Researcher: This site on RNA polymerase subunit sigma-24 mixes greasy helical surface with charged side chains, so a binder has to cover the hydrocarbon without leaving buried charges unpaired.

The target sequence is: MSSPKQIFSQIYDNCIDKIYRFIFFKVNSQEIAEDLCSETFLKGWQVFKENSKEIENPQAFLFQIARNLVIDYYREKDRARTVPTDIVPITDPDEDLQEKAFINSEIEMLKTAIKDIKEDYQEVIIWHYVDDYSVPEIAQMIDKSEGAVRVMLHRALKSLKNKINNIEQA

The starting nanobody, numbered sequentially along its chain, is: DVQLQESGGGLVQAGGSLRLSCAASGSIDLFRAVGWWRQAPGKEREFVARISIVIFTALADSVKGRFTISIDSAENTLALQMNRLKPEDTAVYYCFAKQRGHYWGQGTQVTVSS

Modeller: Every structure and binding outcome here comes from computational prediction, not measurement. Replacements are always in the binder, and each mutant is compared with the baseline, the best design so far.

Researcher: What happens with L30F/F56L/R100G/H102D, spread over all three CDRs?

Modeller: It is predicted to impair binding. In the baseline, binder L30 rests against target V135, binder F56 covers target E106, M109, L110 and I164, and binder R100 and H102 pair with target E137 and E99. The new aspartate might repel E99, but the mutant has no reliable pose, so no replacement can be singled out.

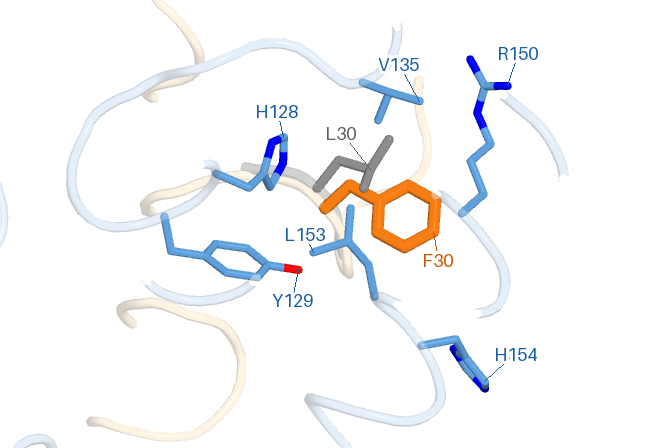
L30F near target H128, V135 and L153, with the old side chain gray, the new one orange and target residues blue. These views use one predicted model apiece and draw its polar contacts as dashes; the text counts only contacts that most of the models share.

Researcher: And L30M/F31E/V54L/K98H?

Modeller: That comes out far behind in the prediction. Binder F31 and K98 only graze the target, whereas binder L30 and V54 meet target V135 and L157. The new contacts are uncertain, though exchanging an aromatic ring for a charge near target Y129 could be costly.

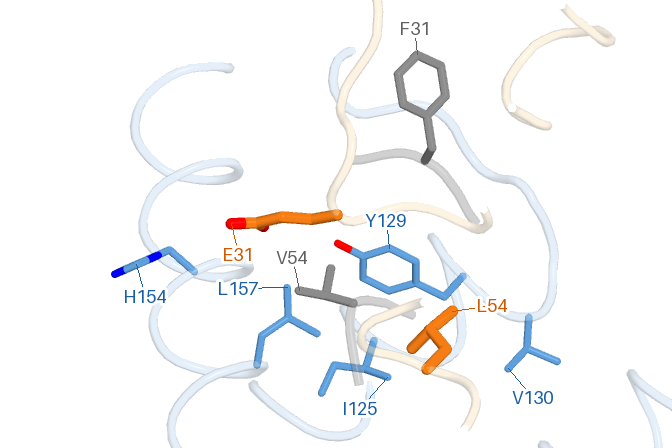
V54L and F31E laid onto the baseline pose, near target Y129, V130 and L157.

Researcher: What about I53F/V54I, confined to CDR2?

Modeller: It underperforms in silico. Binder I53 lies against target Y129, and binder V54 against target L157. Both replacements stay hydrophobic but add bulk. Enlarging these neighbours together may crowd the loop, although there is no dependable placement to confirm that.

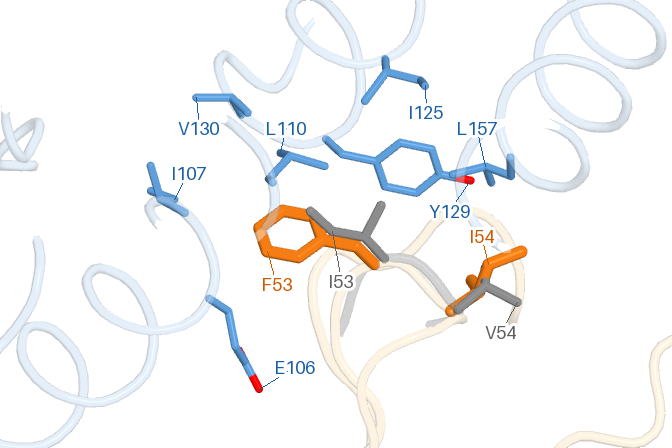
I53F and V54I with target L110, Y129 and L157.

Researcher: How does L30H/F56W fare?

Modeller: It is predicted to be very harmful. Histidine brings polarity where leucine meets target V135, and tryptophan needs more room than phenylalanine beside target M109 and I164. Either could matter, but the mutant's contacts are unresolved.

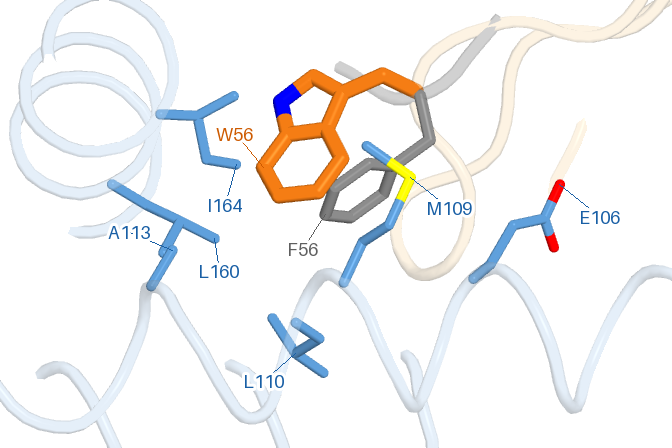
F56W overlaid on the baseline pose, beside target M109, L110 and I164.

Researcher: What does F31M/R32K/R50M/I53V do?

Modeller: It underperforms badly in silico, with no trustworthy pose. Binder R32 in CDR1 hydrogen-bonds to the backbone of target Y129 and forms a salt bridge with target D132, while binder R50 in CDR2 pairs with target E106. Lysine keeps the charge but changes the hydrogen-bonding geometry, and methionine drops the charge, so weakened polar contacts are a plausible cause.

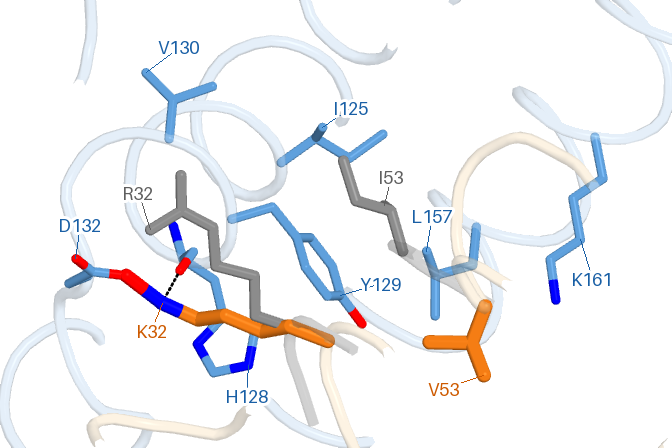
R32K and I53V near target H128, Y129 and D132.

Researcher: Where does I53P/F56M/Q99I/H102F land?

Modeller: It is predicted to impair binding greatly. In the baseline's CDR3, binder Q99 makes only slight contact with target H128 and D132, and binder H102 forms a hydrogen bond to target E99 that a phenylalanine side chain cannot supply. In CDR2, proline could bend the loop beside target Y129, while methionine takes away the ring against target M109 and I164. These remain possibilities, because the mutant's position on the target is uncertain.

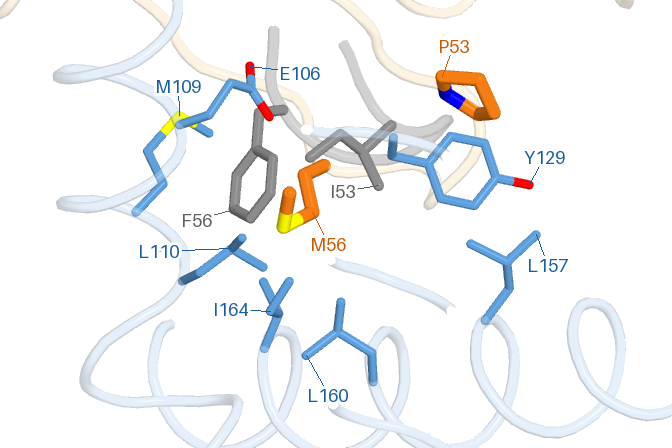
F56M and I53P near target M109, Y129 and I164.

Researcher: And L30V/R32Y, both in CDR1?

Modeller: This too falls far behind in the prediction. Valine shortens the side chain facing target V135, and tyrosine cannot reproduce arginine's charged group near target Y129 and D132. That reasoning rests on the old contacts, since the new ones cannot be assigned.

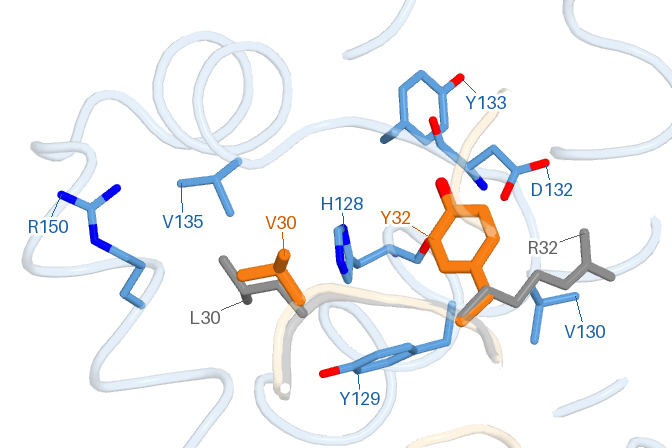
R32Y and L30V laid onto the baseline pose, with target Y129, D132 and V135.

Researcher: What comes of L30S/F31G/S52A/F56W?

Modeller: It is predicted to impair binding severely. Alanine removes the hydroxyl of binder S52, a hydrogen-bond partner of target E106. CDR1 also loses hydrophobic bulk and probably gains flexibility, while binder position 56 grows. Without a settled pose, these effects stay entangled.

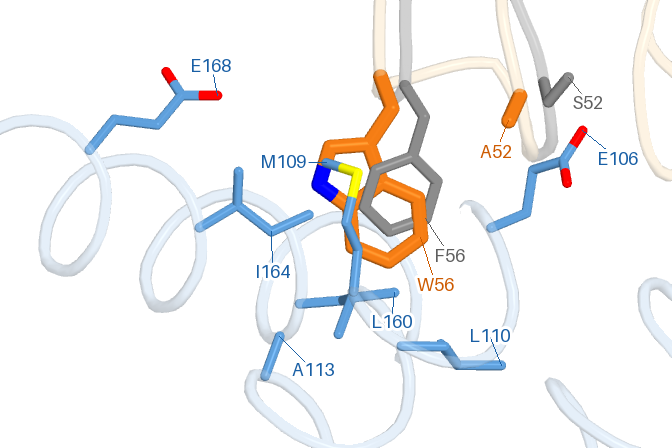
F56W and S52A with target E106, M109, L110 and I164.

Researcher: How about F31P/I53F/F56L/R100G?

Modeller: It comes out far behind in the prediction, and its placement is unclear. Binder F31 only brushes target Y129, but proline restricts the backbone and might distort the neighbouring CDR1 hydrogen bonds to target H128 and Y129. The contacts alone do not explain the loss.

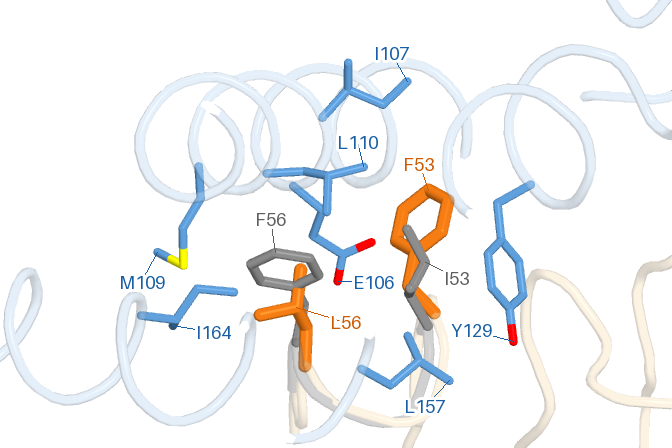
F56L and I53F near target E106, M109 and Y129.

Researcher: What is the result for L30N/F56Y?

Modeller: The pair is predicted to be very harmful. Both replacements add polar groups where the baseline meets hydrocarbon, at target V135 and around target M109 and L110. Burying such groups without partners is costly, which may explain the result, though there is no reliable model of the complex.

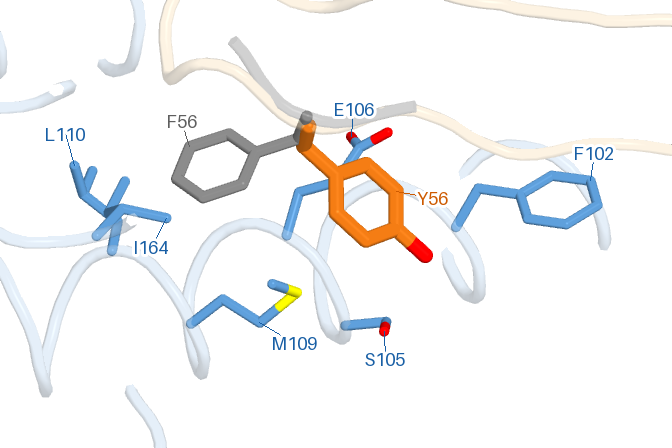
F56Y superimposed on the baseline pose, with target M109, L110 and I164.

Researcher: And L30Q/F31M/F56L/R100L?

Modeller: It strongly underperforms in silico, so the starting design remains the baseline. Glutamine makes binder position 30 polar, while leucine at 100 puts hydrocarbon beside the target's acidic D132 and E137. Both look like mismatches, though where the new side chains sit is uncertain.

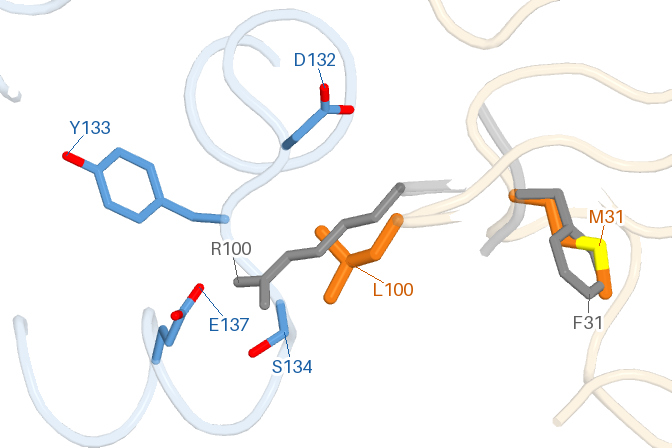
R100L and F31M laid onto the baseline pose, with target D132 and E137.

Researcher: What happens with A58Q/R100G?

Modeller: It is predicted to improve binding, and both replacements enter the baseline. Binder A58 in CDR2 has no persistent contact, but the longer glutamine reaches target F102. In CDR3, glycine gives up arginine's salt bridge to target E137 and only skims target D132. Binder R32 also loses its bridge to D132, so these salt bridges appear dispensable. The gain could reflect the added packing, a freer CDR3, or both.

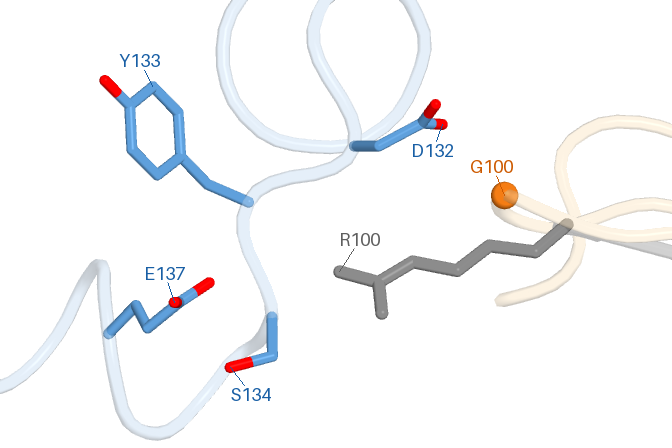
R100G near target D132, Y133 and E137.

Researcher: From that baseline, what does V54I/F56L do?

Modeller: It comes out behind in the prediction and is not kept. Binder V54, against target L157, grows, while binder F56, against target E106, M109 and I164, shrinks. No firm pose emerges, but the result suggests that shape matters as well as hydrophobicity.

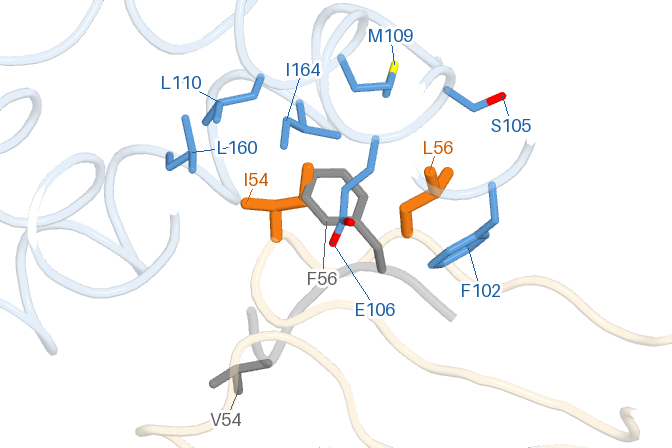
F56L and V54I with target E106, M109 and I164.

Researcher: And F31L/I53F/I55G/F56L?

Modeller: It outperforms the baseline by a wide margin in silico, and all four replacements carry forward. Where binder I53 meets only target Y129, F53 also reaches target E106, L110, L157 and L160. Glycine at 55 gives up isoleucine's contacts with target L160 and K161. Binder L56 keeps target E106 and M109 but trades I164 for F102 and S105. Binder L31, like the phenylalanine before it, hardly touches target Y129.

Unchanged binder residues shift too. V54 moves from target L157 to M109, L30 moves from target V135 to L153, and S52 loses its hydrogen bond to target E106 while gaining contact with F102. Because I53F and F56L also occur in losing mutants, context seems decisive. Glycine may let CDR2 rearrange to seat the new ring, but no mutant isolates that effect.

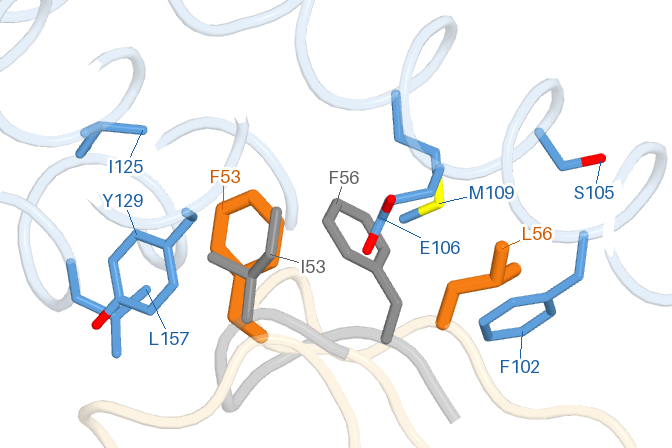
I53F and F56L with target F102, E106, M109, Y129 and L157.

Researcher: What about R32T/R50K/F53L/L56E?

Modeller: That is predicted to impair binding greatly, so the baseline stands. In the baseline, binder R32 now forms a salt bridge with target E106, and binder R50 lies against target E99 and F102. Threonine cannot make that bridge, leucine offers less surface than the binder's F53 ring, and glutamate at 56 could repel E106. All this is inference, as the mutant cannot be placed with confidence.

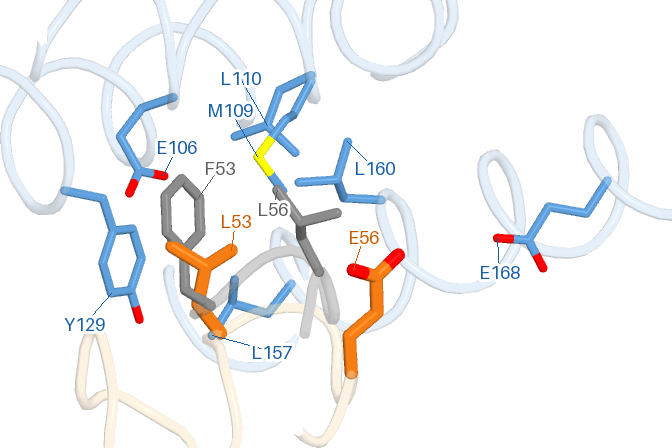
F53L and L56E near target E106, M109, Y129 and L157.

Researcher: Which design is best overall?

Modeller: The one carrying F31L/I53F/I55G/F56L/A58Q/R100G. It comes out far ahead of the start in the prediction, with moderate confidence in its interface.

Its sequence is: DVQLQESGGGLVQAGGSLRLSCAASGSIDLLRAVGWWRQAPGKEREFVARISFVGLTQLADSVKGRFTISIDSAENTLALQMNRLKPEDTAVYYCFAKQGGHYWGQGTQVTVSS

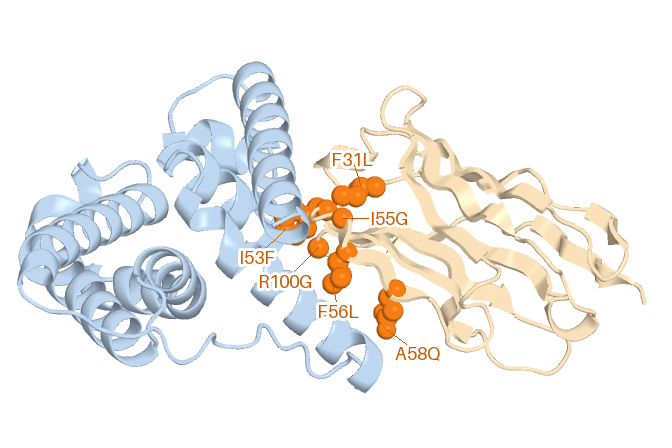
The final complex, with the target pale blue, the binder pale orange and side chains that differ from the start as orange spheres.

Researcher: So what does this target want from a binder?

Modeller: The predictions favor a hydrophobic CDR2 fitted to the helices as a unit. That means an aromatic ring at 53 among target L110, Y129, L157 and L160, valine at 54 against target M109 and I164, glycine at 55, and leucine at 56 beside target F102 and M109. Binder R50, S52 and Q58 add further cover for F102.

Around that core, they favor polar partners. Binder R32 pairs with target E106, and binder K98 with target E95 and E99. Hydrogen bonds involving backbone atoms link binder D29 and R32 to target Y129, binder L30 and Q99 to target H128, and binder G100 to target D132.

The predictions disfavor mutants that replace binder L30, R32 or R50, enlarge V54, or put a larger ring or an acid at 56. Those replacements all come in combinations, so each is a caution rather than an isolated rule.